User: How does a binder grip a helical surface rich in flexible, oily methionines and edged with charged side chains? My target is the nucleoid-associated protein COT42_08295 from the Cyanobacteriota/Melainabacteria group, and my binder is a 65-residue, three-helix minibinder.

Target: MIFGQMGDMMKMAREMQGKLKQVKQELEREIYDGFADGVVVKVSGDMEVKEISIEPRMMEPVKKDNLQRNLKEALKKALGAAKDAAAKKMKGVTGGMGLPGLPGM

Starting binder: SLEKAYENLEEIIIVLESGGDEEAIDVAEDAADEFIDYLEEEGDPEGAEIARELKEALREARRRQ

Structure prediction before any mutation:
């Protein structure tokens, strides 16, 4: 049992809720780029694709397989960066709350 | 997802602060289970322990209803 009173537990829950809200808002505003030759994909931290940019040189028929490969790579990189950012922000949700004495953590 | 984690925590807090019938407490306990799982998957064991205390508080609230 971490808390001795309901009031202390609810204060901590509200603080955690505030930090989650802050992280959610930050991720929604932040843009993460993924690059591959001739392709840029931009996603927000909530995993929404915001932009795909393709250089004209990739639009030739002979480039079809290269374009498809580079689009997949760029998207994978952009989504990976967004996931990494979300995970890093989440590790800080309770770490800054100063909870000495949490069992076995 | 983070959006769902925020919603689950809000559900728990609302029931603990305002009270609720048995169905509301059941929903809040499910939200607590999902929130605990999310925090453990994200590598936040301190947060998971807080969420477990919240779940125990919901179980005690049921006994007092």
């Amino acid at each position: 049992m971490i808390f001795g009173q309901m009031g202390d537990m609810m204060k901590m829950a509200r603080e955690m809720q505030g930090k989650l809200k802050q992280v959610k808002q930050e991720l929604e505003r932040e843009i993460y780029d993924g690059f591959a030759d001739g392709v840029v994909v931009k996603v927000s931290g909530d995993m929404e694709v915001k932009e795909i940019s393709i250089e004209p040189r990739m639009m030739e028929p002979v480039k079809k397989d290269n374009l498809q490969r580079n689009l997949k790579e760029a998207l994978k990189k952009a989504l990976g960066a967004a996931k990494d950012a979300a995970a890093k922000k989440m590790k800080g949700v309770t770490g800054g709350m100063g909870l000495p004495g949490l069992p076995g953590m | 997802s983070l959006e769902k984690a925020y919603e689950n925590l809000e559900e728990i807090i609302i029931v603990l602060e305002s009270g609720g019938d048995e169905e509301a407490i059941d929903v809040a306990e499910d939200a607590a289970d999902e929130f605990i799982d999310y925090l453990e998957e994200e590598g936040d064991p301190e947060g998971a322990e807080i969420a477990r205390e919240l779940k125990e508080a919901l179980r005690e609230a049921r006994r007092r209803q």

Expert: It has to cover the nonpolar patches while accommodating their polar neighbors. All structures and outcomes here are computed rather than measured.

User: Judge the I50V variant: does predicted binding drop?

Expert: No, it holds steady. Ile50, in the binder's third helix, lies against target Phe3, Met12, Met16 and Leu99. Valine keeps only Met16 but finds Leu102, which may compensate. The starting design remains the baseline.

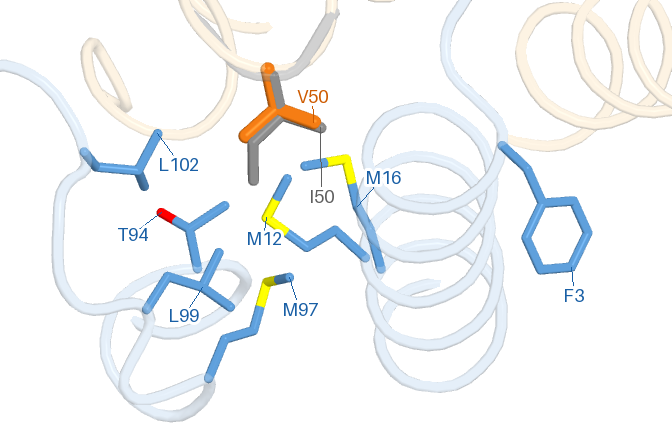
I50V near target Phe3, Met12, Met16 and Leu102, with the old side chain gray, the new one orange and target residues blue. Here and below, any dashes link polar atoms that lie close in one sampled model; a bond that most other predictions lack is treated as absent in the text.

User: Choose one label for L2F/I14K: beneficial, detrimental or neutral.

Expert: Detrimental, by prediction. In the first helix, Phe2 keeps leucine's contacts with target Leu20, Val23 and Lys24 and adds Met90. Position 14 has no steady partner before or after, so the contacts don't explain the decline.

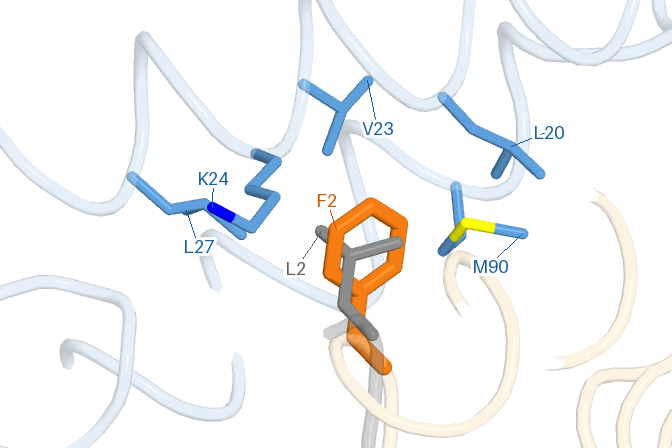
L2F beside target Leu20, Val23, Lys24 and Met90.

User: How does Y6F/I13A look for binding?

Expert: Poor; predicted binding deteriorates sharply. Phe6 still meets target Gln17, Leu20 and Lys21. Ile13 spans target Met10, Ala13, Arg14 and Gln17, whereas alanine only grazes Ala13 and Gln17. That lost coverage is the likelier cause, though neither mutation is tested alone.

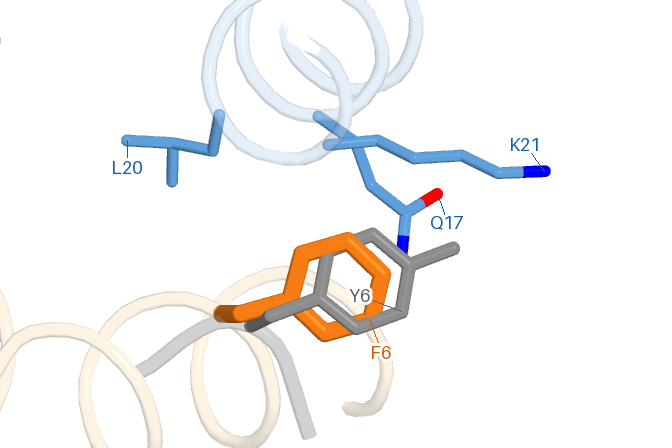
Y6F against target Gln17, Leu20 and Lys21.

User: Can I order L9Y/L39V without worrying about losing binding?

Expert: No, expect a large drop, with no reliable binding pose. Binder Leu9 rests on target Met16 and Gln17, where tyrosine may be too bulky. Leu39 only brushes target Met90, but shortening it could disturb the binder's own packing.

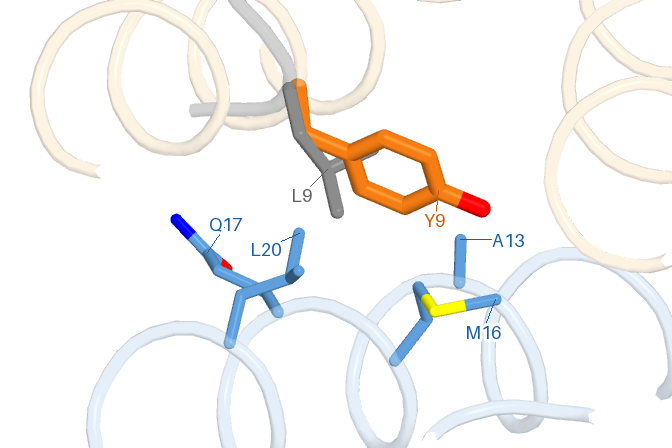
L9Y near target Met16 and Gln17.

User: Does L2V/E10T lower predicted binding?

Expert: No, it climbs, making this the new baseline. Val2 gives up target Leu20, keeps Val23 and Lys24, and gains Leu27 and Met90. Glu10 hardly reaches target Gln17, while the shorter Thr10 hydrogen-bonds to its amide. Either change could be responsible.

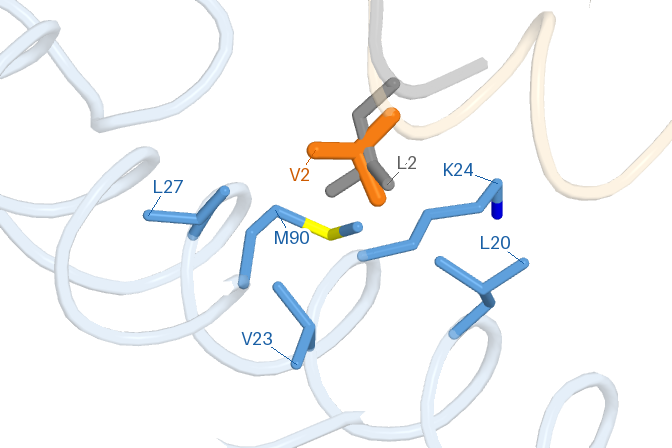
L2V among target Leu20, Val23, Lys24, Leu27 and Met90.

User: Is E17Y beneficial, detrimental or neutral?

Expert: Strongly detrimental in the prediction, and the pose becomes uncertain. Binder Glu17 lies against target Met10 and forms a salt bridge with Arg14. Tyrosine removes the negative charge and adds a bulky ring, so this lone mutation suggests that the charge pair matters.

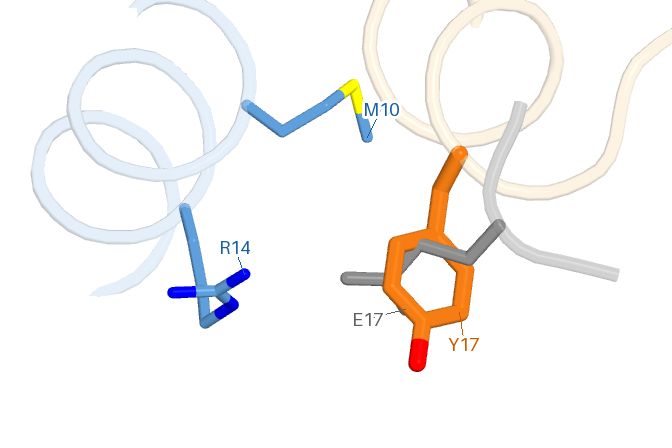
E17Y beside target Met10 and Arg14.

User: What is the outlook for Y6F/L54D?

Expert: Poor; modelled binding falls steeply, without a dependable pose. Binder Leu54 covers target Met9 and Ala13, where burying aspartate's charge would probably be costly. Y6F removes only a hydroxyl, but its share of the loss is unknown.

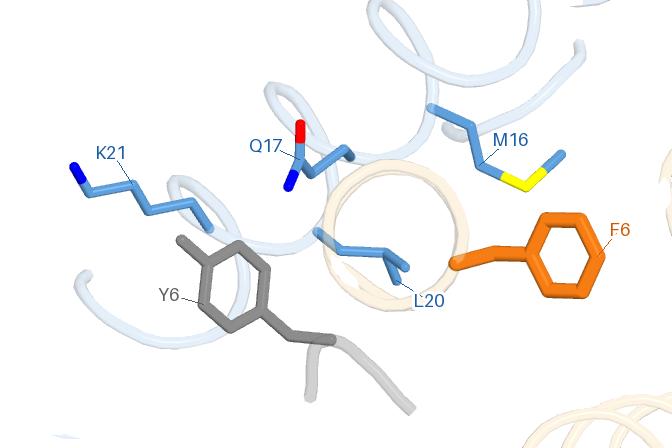
Y6F near target Gln17, Leu20 and Lys21, with the variant laid onto the earlier design's pose.

User: Is V2S/Y38K safe to order?

Expert: No, predicted binding falls a long way, and no convincing pose emerges. Binder Val2 and Tyr38, the latter in the second helix, both touch target Met90. A small polar serine and a charged lysine plausibly leave that oily patch poorly covered.

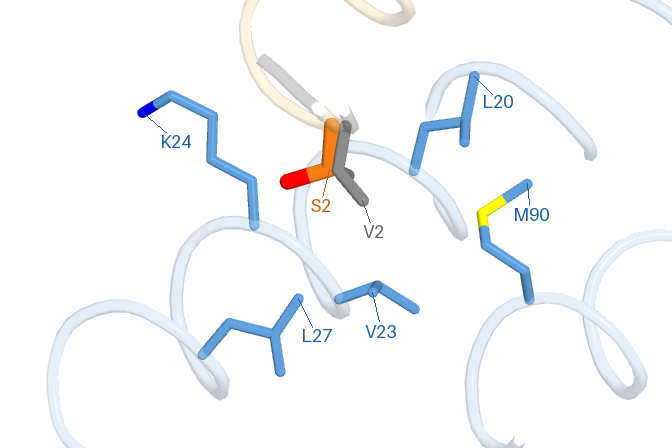
V2S near target Val23, Leu27 and Met90, with the variant laid onto the earlier design's pose.

User: Judge E3M/L9V: does predicted binding fall?

Expert: No, it stays about level. Binder Met3 keeps glutamate's contact with target Lys24 and adds Leu27 and Asp46. Leu9 touches target Met16, Gln17 and Leu20 in this baseline; valine retains only Gln17, while binder Ala5 picks up Leu20. Gains and losses may cancel.

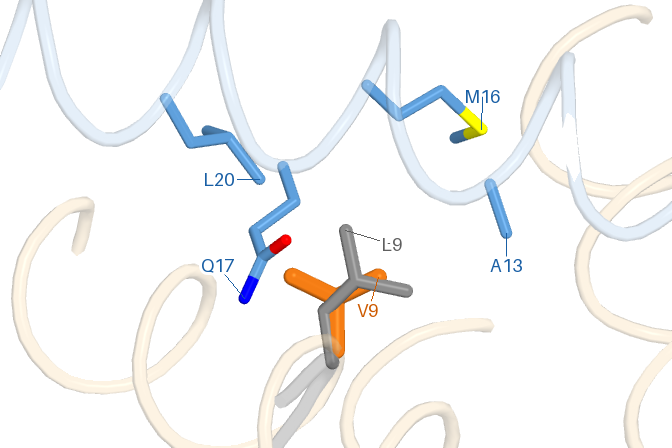
L9V near target Met16, Gln17 and Leu20.

User: Which label fits E3L/L9I?

Expert: Neutral, as computed, so L2V/E10T remains the baseline. Binder Leu3 touches target Lys24 as glutamate does, suggesting that charge is dispensable here. Ile9, like valine, keeps only target Gln17, and binder Ala5 again meets Leu20.

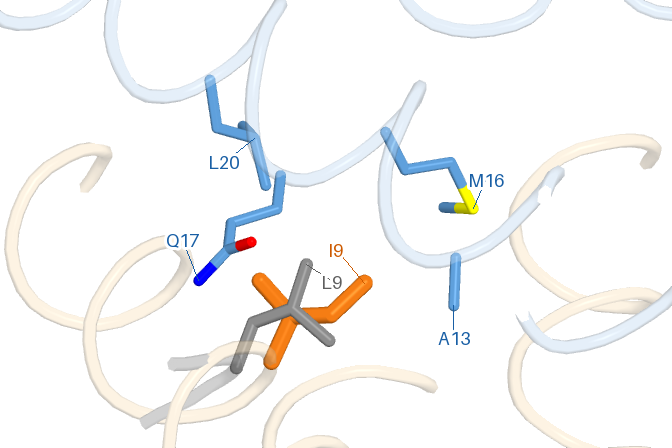
L9I near target Met16, Gln17 and Leu20.

User: How does G47P look?

Expert: Promising: predicted binding improves, and proline is carried forward. Gly47, early in the binder's third helix, only skims target Met16 and Thr94 in the baseline. Proline's ring settles against Thr94, probably helping by adding nonpolar surface and perhaps by stiffening the backbone.

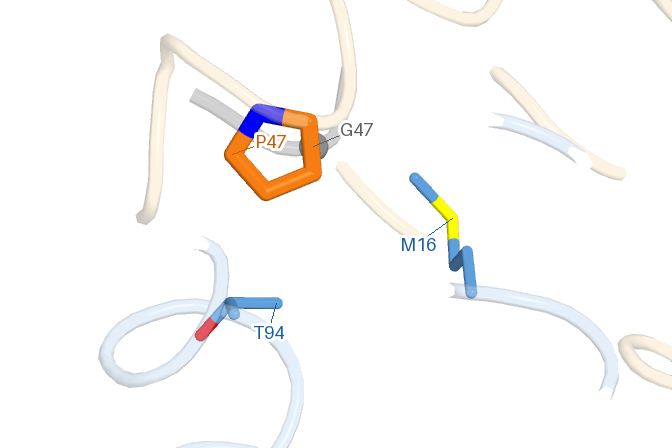
G47P beside target Met16 and Thr94.

User: Can I order Y6Q/L16I and expect to keep binding?

Expert: No, a large loss is predicted, and the pose shifts. Binder Tyr6 lies across target Gln17, Leu20 and Lys21, and Leu16 meets Met10. Neither replacement holds a steady contact. Glutamine lacks the broad ring and isoleucine branches nearer the backbone, so either could loosen the first helix's grip.

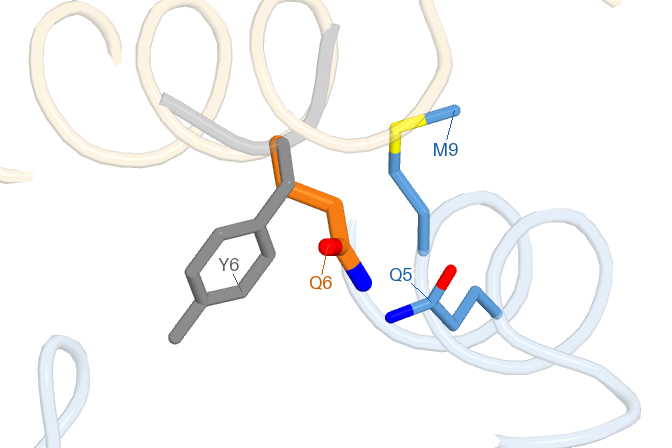
Y6Q with target Gln5 and Met9, the old binder laid onto the new pose.

User: Does I13T/E53R weaken modelled binding?

Expert: Yes, severely. Binder Thr13 keeps target Met10 but loses Ala13, Arg14 and Gln17. Arg53 leans on target Met9, which glutamate scarcely touches in this baseline. As with alanine, reduced coverage at position 13 is a plausible cause, though the charge reversal may contribute.

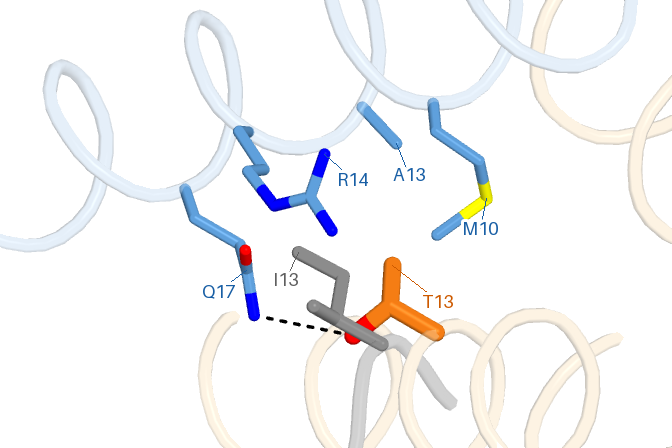
I13T near target Met10, Ala13, Arg14 and Gln17.

User: Pick a label for Y38K/E46V.

Expert: Detrimental, by a wide predicted margin. Binder Val46 touches target Leu99 just as glutamate does. Lys38 loses tyrosine's contact with target Met90, and binder Phe35 leaves Leu20. Both variants containing Y38K fare badly, which casts suspicion on it without isolating it.

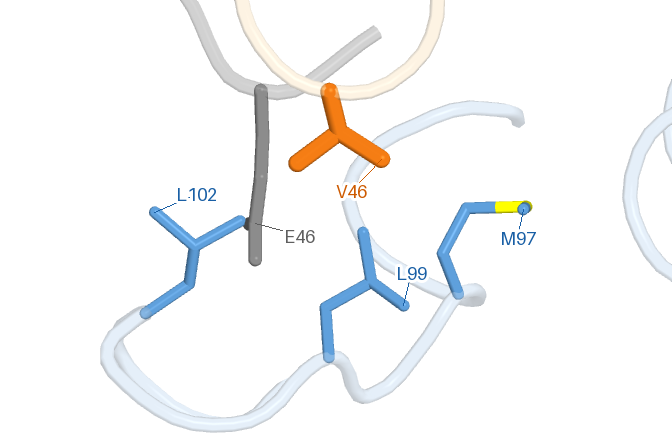
E46V near target Met97, Leu99 and Leu102.

User: What are the prospects for D44V/P47L?

Expert: Promising: computed binding rises, and this becomes the baseline. In the binder's loop, Asp44 hydrogen-bonds to target Thr94; valine instead nestles against Lys91 and Thr94. Leu47 extends beyond proline's Thr94 contact to target Met16 and Val93. Broader nonpolar packing seems to outweigh the lost hydrogen bond, though the credit can't be divided.

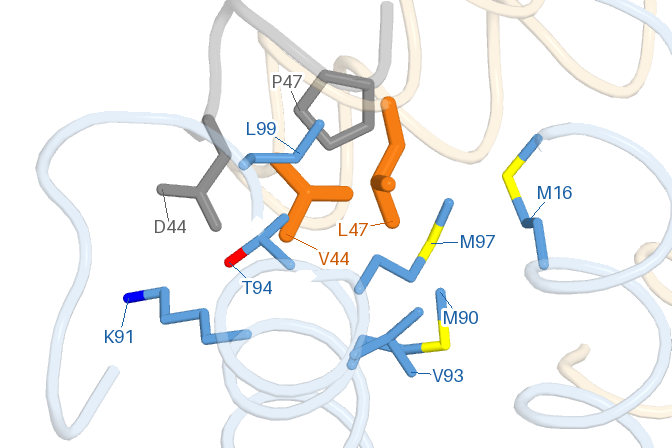
D44V/P47L against target Met16, Lys91, Val93 and Thr94.

User: Could I order I13Q/L47Y without risking binding?

Expert: No, binding is expected to drop. Binder Gln13 keeps target Met10 and Ala13 and hydrogen-bonds to Gln17. Tyr47 adds target Met97 to leucine's partners, but binder Val44 loses Lys91 and Thr94. The ring may displace the loop, or glutamine may be too polar for its spot.

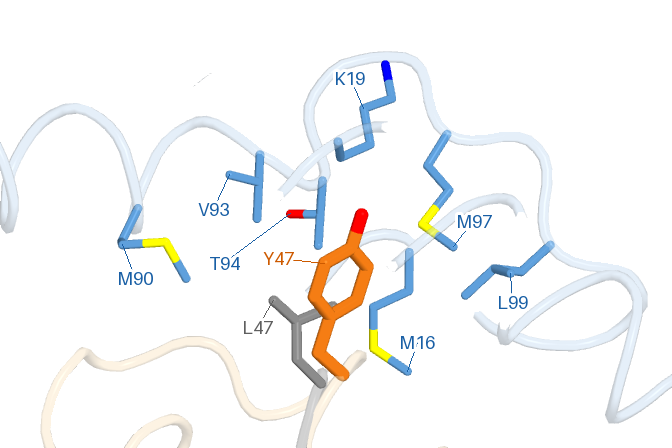
L47Y among target Met16, Val93, Thr94 and Met97.

User: Judge A5W/L54I: does predicted binding drop?

Expert: Yes, heavily. Binder Trp5, like alanine, only grazes target Leu20, and Ile54 keeps target Ala13 but loses Met9. Elsewhere, binder Ile13 loses target Met10, Tyr38 loses Met90 and Val44 loses Thr94. Tryptophan's bulk or isoleucine's branching may alter how the helices sit.

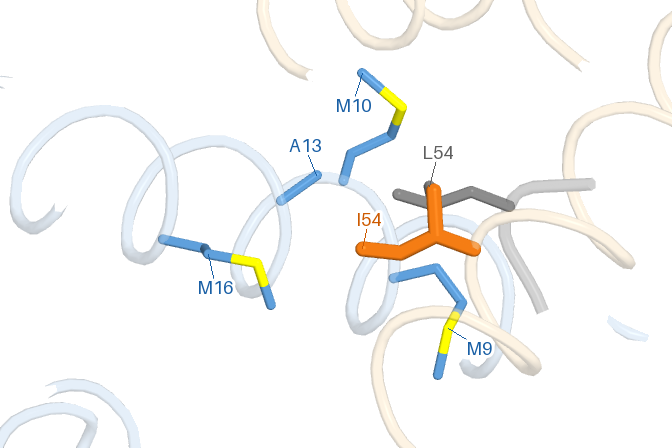
L54I near target Met9 and Ala13.

User: Which design comes out best overall?

Expert: The one carrying L2V/E10T/D44V/G47L, with position 47 reached by way of proline. It is predicted to bind far better than the start, with a confidently modelled interface.

Final binder: SVEKAYENLTEIIIVLESGGDEEAIDVAEDAADEFIDYLEEEGVPELAEIARELKEALREARRRQ

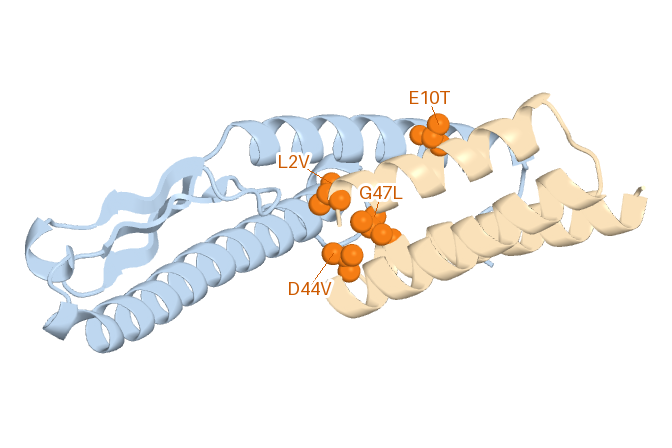
The final complex, with the target pale blue, the binder pale orange and side chains that differ from the start as orange spheres.

User: What does this target want from a binder?

Expert: The predictions favor broad nonpolar coverage with a few well-placed polar partners. On the binder's first helix, that means compact Val2 near target Val23, Leu27 and Met90, a ring at position 6 over Leu20, and Ile13 and Leu16 at Met10. Position 9 accepts leucine, valine or isoleucine, and position 3 is tolerant. Binder Thr10 supplies a hydrogen bond to target Gln17, and Glu17 a salt bridge to Arg14.

On the second helix, the favored design keeps aromatic Phe35 against target Met16 and Leu20, and Tyr38 against Met90. Beyond it, medium aliphatic side chains suit the target: binder Val44 and Leu47 around target Thr94, isoleucine or valine at 50 over Met16, and Leu54 over Met9 and Ala13. Binder Glu53 hydrogen-bonds to the backbone of target Met1 and Ile2.

The predictions argue most directly against replacing binder Glu17 with tyrosine. With less certainty, since these mutations come in pairs, they also discourage shrinking position 13 or making it polar, putting polar or charged side chains at 2, 6, 38 or 54, and adding large rings at 2, 5, 9 or 47.